Mutational analysis of a minibinder against a TIGR04076 family protein

The target is a TIGR04076 family protein from Bacillota.

Target sequence: MKKVKISVIRKEFYPEFADEYLTDGAEVGPCLLLNVGDEFIYDGGAEMPLNFCPWAWIDIYRGVNALSAGASYVPWNKKDDLQILCCTDGIRPVIFKVESLDD

Starting binder sequence: SGENIKMLRWVIKEARIMFDAYPDDLHFQKNVGNMLNSLSQSIIEKLKADPDVSKEAGDAYQAYADQLKEAYQAEDFEEMKRIGEDLYEFAKQQ

Predicted starting complex, target first:
């Protein structure tokens, strides 16, 4: 099983959706937990990395585990050992680059 | 120091929502406990280093951090919720 690096590459926020559907509107802003440039290492055992988001872990774990097991999504992705995933927050999703690492 | 207190209170509140969302999912409970313990330790270290935080407040923050760590290691997530509520109220008063 390969180690997997999870990188936050972008935070989205849709203030028009927040204003329409959320009690507090656009004041909620983008994700407060994760920041662009944050990196996390999955080291097996289905264990969420330290300081990662439990919601996002549910959302991306299947993809993380598949990469850890050697999955390749070429030719959809340009490279082996890569996926681009996100959490399922429809108002303020976080975009992750997920890469299996060679030991 | 005000930003660190706001962040601490936010992490505690979010963890409570998560704990309550899937109360029977031990794996998810452990992940929430991981987040709450880890981020609280990190934020409390910053608060203790802040010159605007009194020694008495810093010692109290450290005591809460120790309690959260002990409860997390025991996998006592109900206790983590109780400690979190007390820490939230303490931080609010600072």
């Amino acid at each position: 099983m390969k180690k997997v690096k999870i990188s936050v590459i972008r935070k989205e926020f849709y203030p028009e959706f927040a204003d329409e559907y959320l009690t507090d509107g656009a004041e909620v802003g983008p994700c407060l937990l994760l920041n662009v440039g944050d990196e996390f290492i999955y080291d097996g055992g289905a264990e969420m990395p330290l300081n990662f988001c439990p919601w996002a872990w549910i959302d991306i774990y299947r993809g993380v585990n598949a990469l850890s097991a050697g999955a390749s999504y070429v030719p959809w992705n340009k490279k082996d050992d890569l996926q681009i995933l996100c959490c399922t927050d429809g108002i303020r999703p976080v975009i992750f680059k997920v890469e299996s690492l060679d030991d | 120091s005000g930003e660190n207190i706001k962040m601490l209170r936010w992490v505690i509140k979010e963890a409570r929502i998560m704990f309550d969302a899937y109360p029977d999912d031990l794996h998810f409970q452990k992940n929430v406990g991981n987040m709450l313990n880890s981020l609280s330790q990190s934020i409390i270290e910053k608060l203790k280093a802040d010159p605007d935080v009194s020694k008495e407040a810093g010692d109290a923050y450290q005591a809460y951090a120790d309690q959260l760590k002990e409860a997390y290691q025991a996998e006592d997530f109900e206790e983590m919720k109780r400690i979190g509520e007390d820490l939230y109220e303490f931080a609010k008063q600072q």

None of these binders has been made or assayed, and all structures and effects on binding are computed predictions.

The first mutant, F28L/N34I, alters binder helix 2, where F28 rests against target P54, W55 and I58, and N34 against target M48. Computationally, it binds less favorably than the starting design, which is retained. Its placement on the target is uncertain, so no new contacts can be assigned. Leucine may cover the hydrophobic face of the target helix less fully than phenylalanine, although N34I could also contribute.

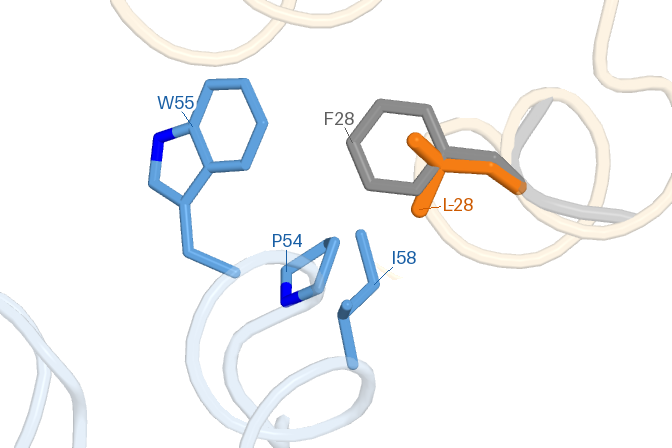
F28L is overlaid on the earlier design's pose near target P54, W55 and I58, with the old side chain gray, the new one orange and target residues blue. The close-ups each come from a single predicted structure, whose polar contacts are dashed; the text follows the consensus of the predictions, so the two can differ.

W10F/M18V changes binder helix 1, where W10 contacts target loop residues L32 and L33, and M18 contacts target P54 and W55. In short, the prediction is much worse, and the starting design stays. No reliable complex emerges. The short, branched valine plausibly lacks the reach of methionine, but its effect cannot be separated from that of W10F.

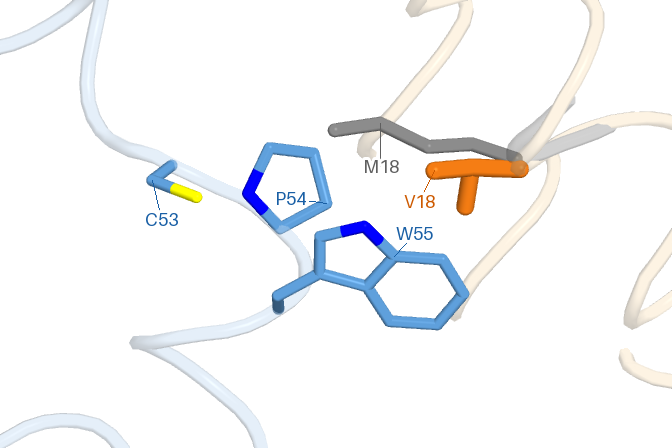
M18V is overlaid on the earlier pose beside target C53, P54 and W55.

M7Y/E14D replaces helix 1 residues that only graze the target, M7 at target L32 and E14 at target W55. This binder is predicted to underperform the starting design and is set aside. Its binding mode is unresolved, and such faint original contacts do not explain the decline. One possibility is that aspartate, a poorer helix former than glutamate, unsettles the helix.

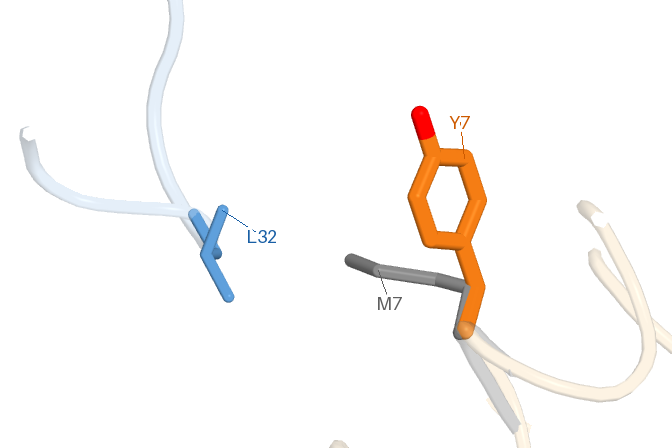
M7Y is superimposed on the earlier pose next to target L32.

In M18I/N31V, the binder exchanges M18, which lies against target P54 and W55, and helix 2 residue N31, which meets target M48. Modelled binding compares very unfavorably with that of the starting design, and neither mutation is kept. The new contacts are uncertain. Both replacements branch close to the backbone, which may suit these helical sites poorly.

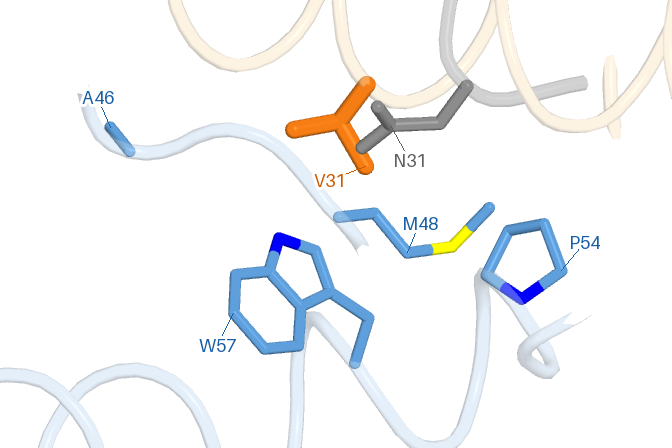
N31V is shown with target A46, M48, P54 and W57.

V32Y/N34L alters helix 2 where binder V32 touches target P54 and binder N34 touches target M48. The computed verdict is much worse, so the starting design remains. The mutant cannot be placed with confidence. Tyrosine may be too bulky for the space valine fills beside the target proline, while leucine removes a polar amide from the interface.

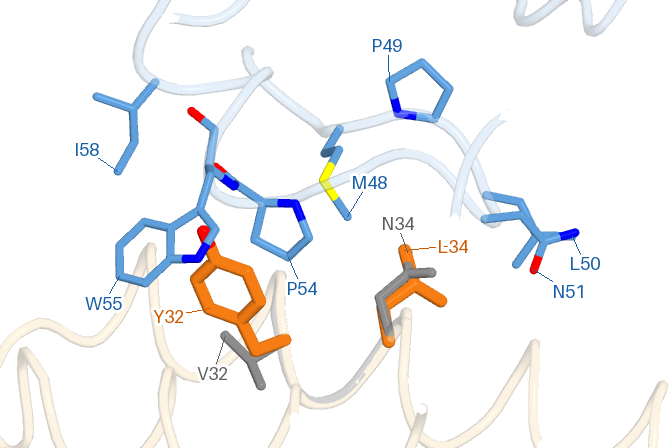
V32Y and N34L are overlaid on the earlier pose, with target M48, N51, P54 and W55 among the residues drawn.

W10M/M35V affects both helices, replacing binder W10, which lies on target L32 and L33, and binder M35, which lies on target P54. The binder bearing this pair is expected to underperform the starting design and is dropped. No dependable geometry is available, but both side chains become smaller, so reduced hydrophobic coverage is a reasonable inference.

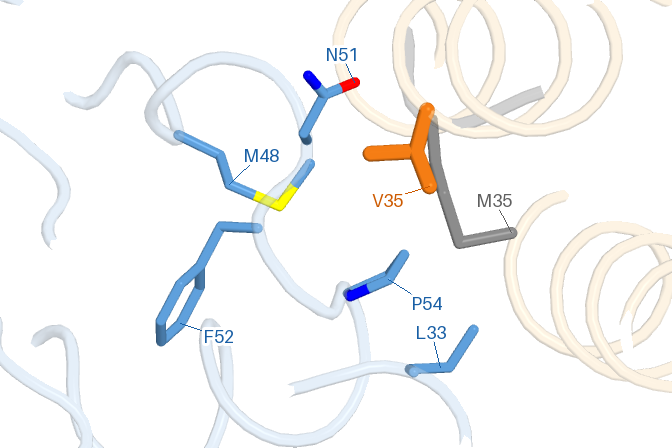
M35V is shown among target L33, M48, N51, F52 and P54.

W10I/N34Y removes the same tryptophan from target L32 and L33, together with the binder asparagine next to target M48. Computationally, this mutant binds less well than the starting design, which again stands. Its contacts cannot be established. Isoleucine may fit the target leucines poorly, or the large ring at binder position 34 may crowd the loop around target M48.

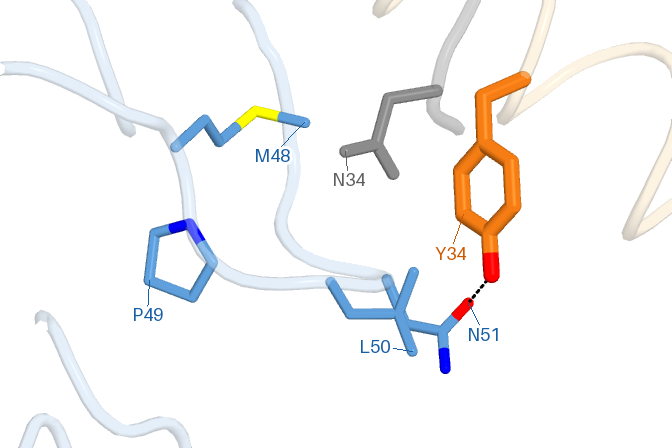
N34Y is shown beside target M48, P49, L50 and N51.

Y22M/F28Y changes the aromatic residues around target W55: binder Y22, in a loop, and binder F28, which also contacts target P54 and I58. In a word, the prediction is worse, and the pair is not adopted. With the orientation uncertain, the cause could be either the loss of a ring beside the target tryptophan or the addition of a hydroxyl to a nonpolar contact.

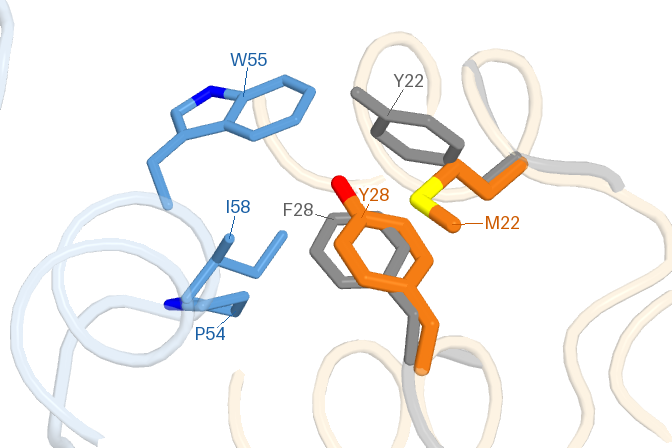
Y22M and F28Y are superimposed on the earlier pose near target P54, W55 and I58.

M18R/N31H replaces the binder methionine on target P54 and W55 and the binder asparagine on target M48. The mutant is predicted to fall far short of the starting design, which is kept. No trustworthy arrangement is obtained. A charged arginine seems ill suited to the nonpolar surface that methionine covers, though the bulkier histidine may share responsibility.

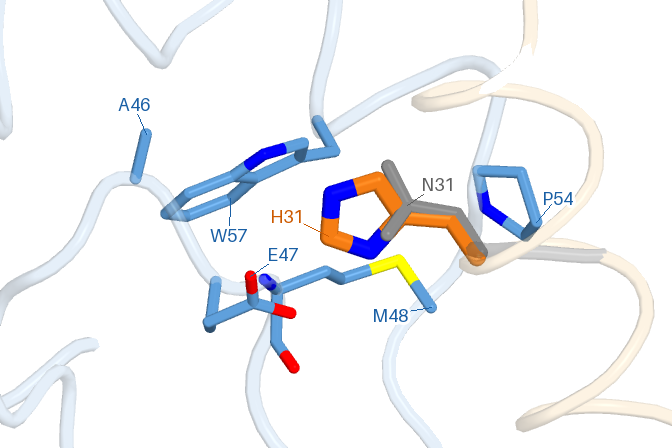
N31H is overlaid on the earlier pose with target A46, E47, M48, P54 and W57.

M7R/W10Y alters successive turns of helix 1, where binder M7 brushes target L32 and binder W10 rests on target L32 and L33. Computationally, it binds far more favorably than the starting design and becomes the best design so far. Binder R7 hydrogen bonds to the backbone of both leucines, while Y10 stays against them and adds a hydrogen bond to target R92. Elsewhere, binder V11 and M35 gain contact with target L33 and binder S38 with target N51, whereas binder H27 loses its hydrogen bond and close contact with target A46. Arginine offers long-reaching donors to exposed loop carbonyls, and tyrosine combines a ring with a polar tip. Together they probably anchor helix 1, though neither is tested alone.

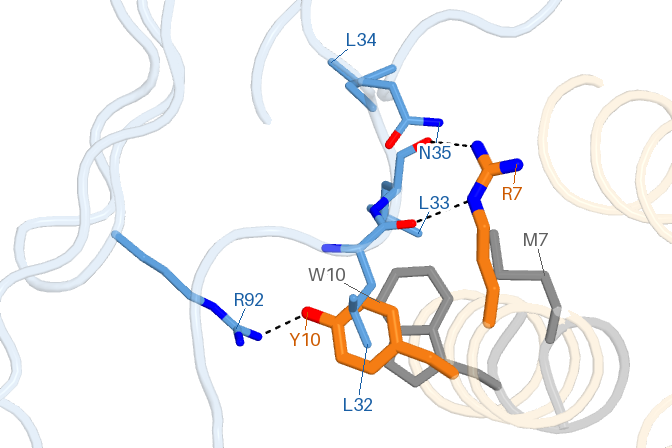
M7R and W10Y are shown with target L32, L33, L34, N35 and R92.

On the M7R/W10Y background, M18Y/Y22F changes binder M18, which contacts target P54 and W55, and binder Y22, which contacts that same tryptophan. Put briefly, predicted binding is worse than for the best design so far, and the pair is discarded. Binder Y18 keeps both partners and also reaches target C53, while F22 remains on target W55. These contacts do not explain the decline, although a rigid ring may adapt to the site less well than methionine.

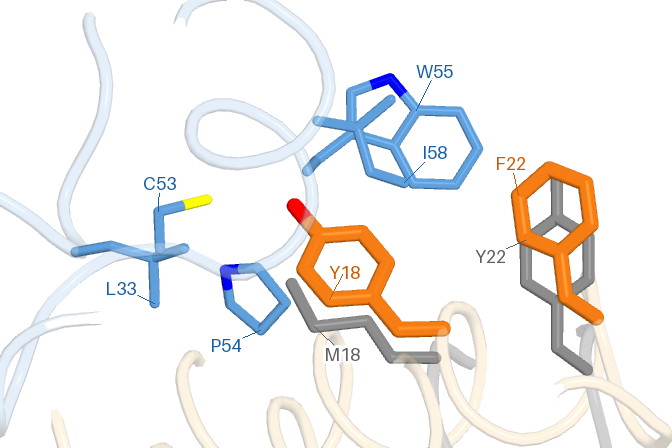
M18Y and Y22F are shown near target L33, C53, P54, W55 and I58.

E14L/V32F replaces binder E14, which now lies against target L33, and binder V32, which sits by target P54. In the model, this binder greatly underperforms the best design so far and is not carried forward. Its position on the target is unresolved. As with V32Y, an aromatic ring may overfill the space beside the proline, but the lost glutamate could matter too.

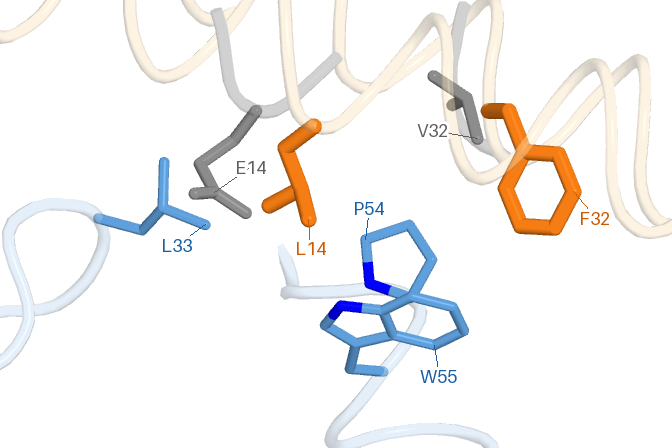
E14L and V32F are shown with target L33, P54 and W55.

E14I/M18V changes the helix 1 glutamate on target L33 and the methionine on target P54 and W55. Computed binding is far less favorable than for the best design so far, which is unchanged. The new contacts cannot be read reliably. Both mutants containing M18V fare very poorly, consistent with a need for reach at this position, although each carries a second mutation.

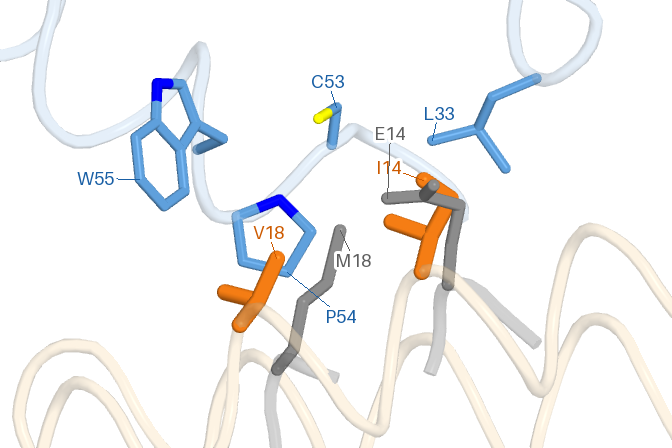
E14I and M18V are shown beside target L33, C53, P54 and W55.

Y10E/H27F replaces binder Y10, which contacts target L32 and L33 and hydrogen bonds to target R92, and helix 2 residue H27, which only skims target A46 and E47. In a word, the predicted effect is neutral, and the best design so far is retained. Binder E10 still touches target L32 and forms a salt bridge with target R92. Binder F27 scarcely reaches target A46, and binder M35 loses contact with target L33. The charge pair may compensate for reduced packing, suggesting that a ring at position 10 is dispensable in this background.

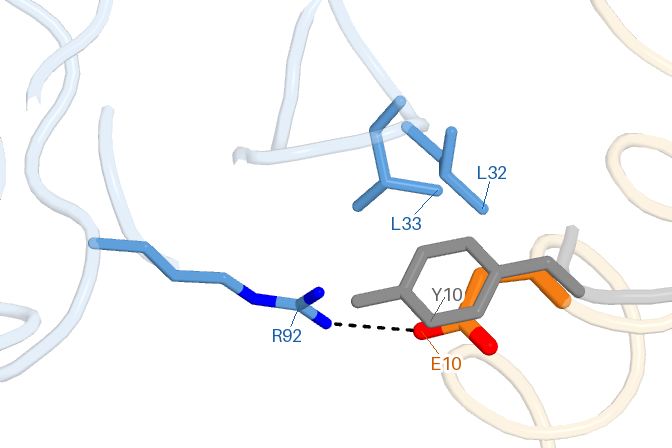
Y10E is shown with target L32, L33 and R92.

M35I/L39I alters helix 2, where binder M35 spans target L33 and P54 and binder L39 contacts target N51. The mutant is predicted to underperform the best design so far and is set aside. Binder I35 touches target N51 and P54 but no longer L33, which binder I39 only grazes. Binder N34 also loses target M48, and binder S38 loses target L50 and N51. The branched isoleucines may shift how the helix sits along this loop.

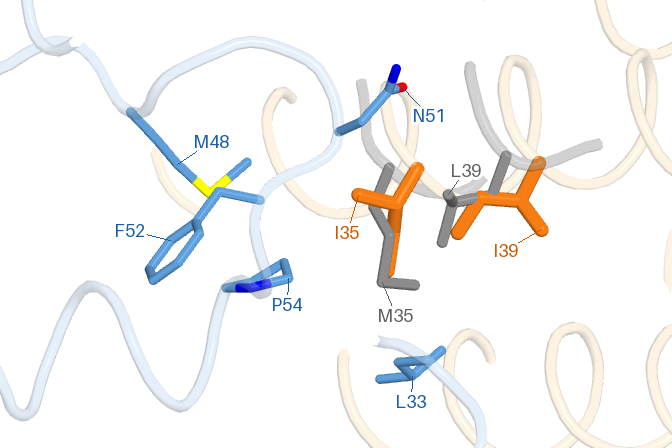
M35I and L39I are shown among target L33, M48, N51, F52 and P54.

F28D/N34H replaces binder F28, on target P54, W55 and I58, and binder N34, which now contacts target M48 and L50 and hydrogen bonds to the backbone of target N51. Computationally, it binds much less favorably than the best design so far and is rejected. Binder D28 hydrogen bonds to target W55 but loses the ring's packing, while H34 keeps the packing at its site without the backbone bond. A new salt bridge between binder E14 and target R92 appears insufficient to offset these losses.

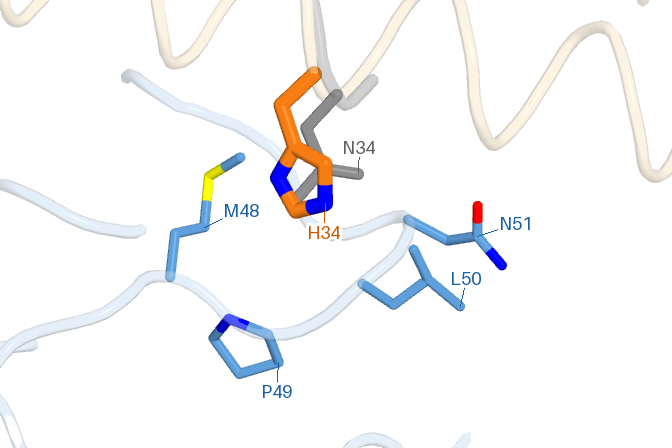
N34H is shown next to target M48, P49, L50 and N51.

M18R/F28L changes two binder residues that share target P54 and W55, with F28 also reaching target I58. The prediction, in short, is much worse, leaving the best design so far in place. No convincing complex results. Each mutation also appears in an earlier unfavorable pair, and together they probably disrupt the hydrophobic cover over the target helix.

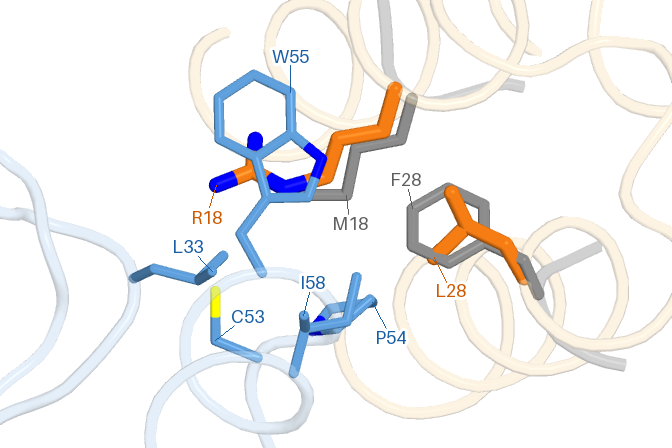
M18R and F28L are shown with target L33, C53, P54, W55 and I58.

S38G/S42E lies further along helix 2, where binder S38 touches target L50 and N51 and binder S42 has no persistent partner. The binder bearing this pair is predicted to outperform the best design so far by a wide margin and takes its place. Binder G38 makes only slight contact with target N51, while binder E42 hydrogen bonds to that residue. Binder N34 gains a hydrogen bond to the backbone of target P49. Glycine may let the loop settle closer while glutamate spans a gap that serine cannot, but their separate contributions are unknown.

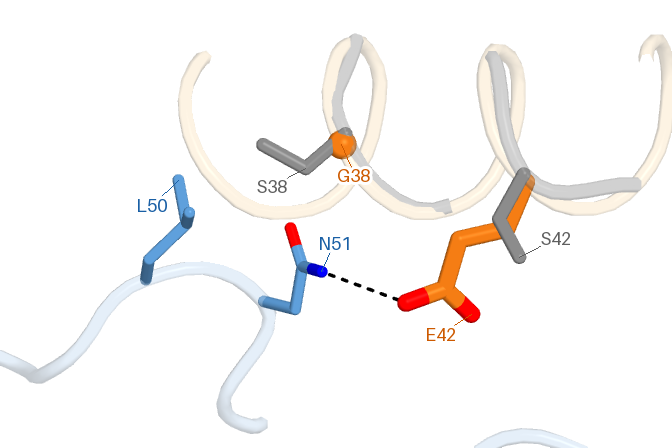
S38G and S42E are shown beside target L50 and N51.

With S38G/S42E carried forward, V11Y/Y22V replaces helix 1 residue V11, on target L33, and binder loop residue Y22, on target W55. Modelled binding compares very unfavorably with that of the best design so far, and neither mutation is kept. Binder Y11 contacts target L33 and hydrogen bonds to the backbone of target L32, but binder R7 loses its backbone bonds and binder Y10 its bond to target R92. Binder V22 makes no lasting contact. The larger residue at position 11 may displace its neighbors, while the smaller one at 22 likely leaves target W55 less covered.

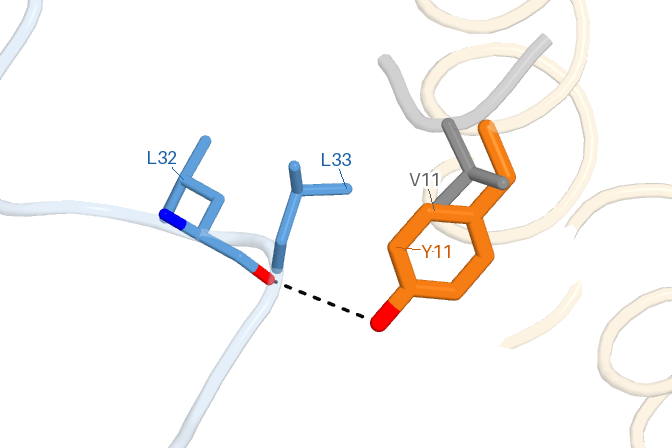
V11Y is shown with target L32 and L33.

The best design overall is M7R/W10Y/S38G/S42E, which has a confidently modelled interface and is predicted to bind far better than the starting design.

Final binder sequence: SGENIKRLRYVIKEARIMFDAYPDDLHFQKNVGNMLNGLSQEIIEKLKADPDVSKEAGDAYQAYADQLKEAYQAEDFEEMKRIGEDLYEFAKQQ

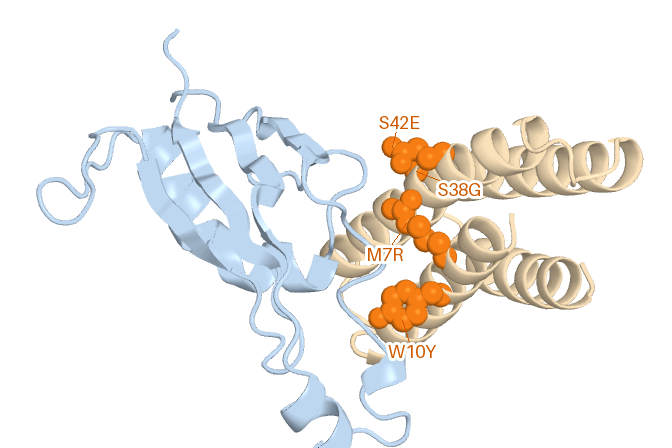
The whole final complex is shown with the target pale blue, the binder pale orange and the side chains that differ from the start as orange spheres.

The predictions favor a binder that covers target P54, W55 and I58 with hydrophobic side chains and hydrogen bonds to the neighboring loops. The cover comes from flexible methionines at binder positions 18 and 35, aromatic rings at 22 and 28, and a compact valine at 32, with N31 lying against target M48 and P54. On helix 1, the favored arrangement is an arginine at 7 for the backbone of target L32 and L33, a partner for target R92 at 10 (tyrosine, or apparently glutamate), and a small hydrophobic residue at 11. On helix 2, it is an asparagine at 34 for the backbone of target P49 and N51, with glycine at 38 and a glutamate at 42 that reaches target N51.

Because all mutations come in pairs, these preferences for single positions remain inferences. The predictions disfavor mutants that replace binder M18, F28 or N34, introduce large rings at 11 or 32, put valine or isoleucine at 35, or remove the ring at 22. They favor added polar contacts at the target loops, provided that the hydrophobic cover and the existing bonds from binder R7 and N34 stay intact.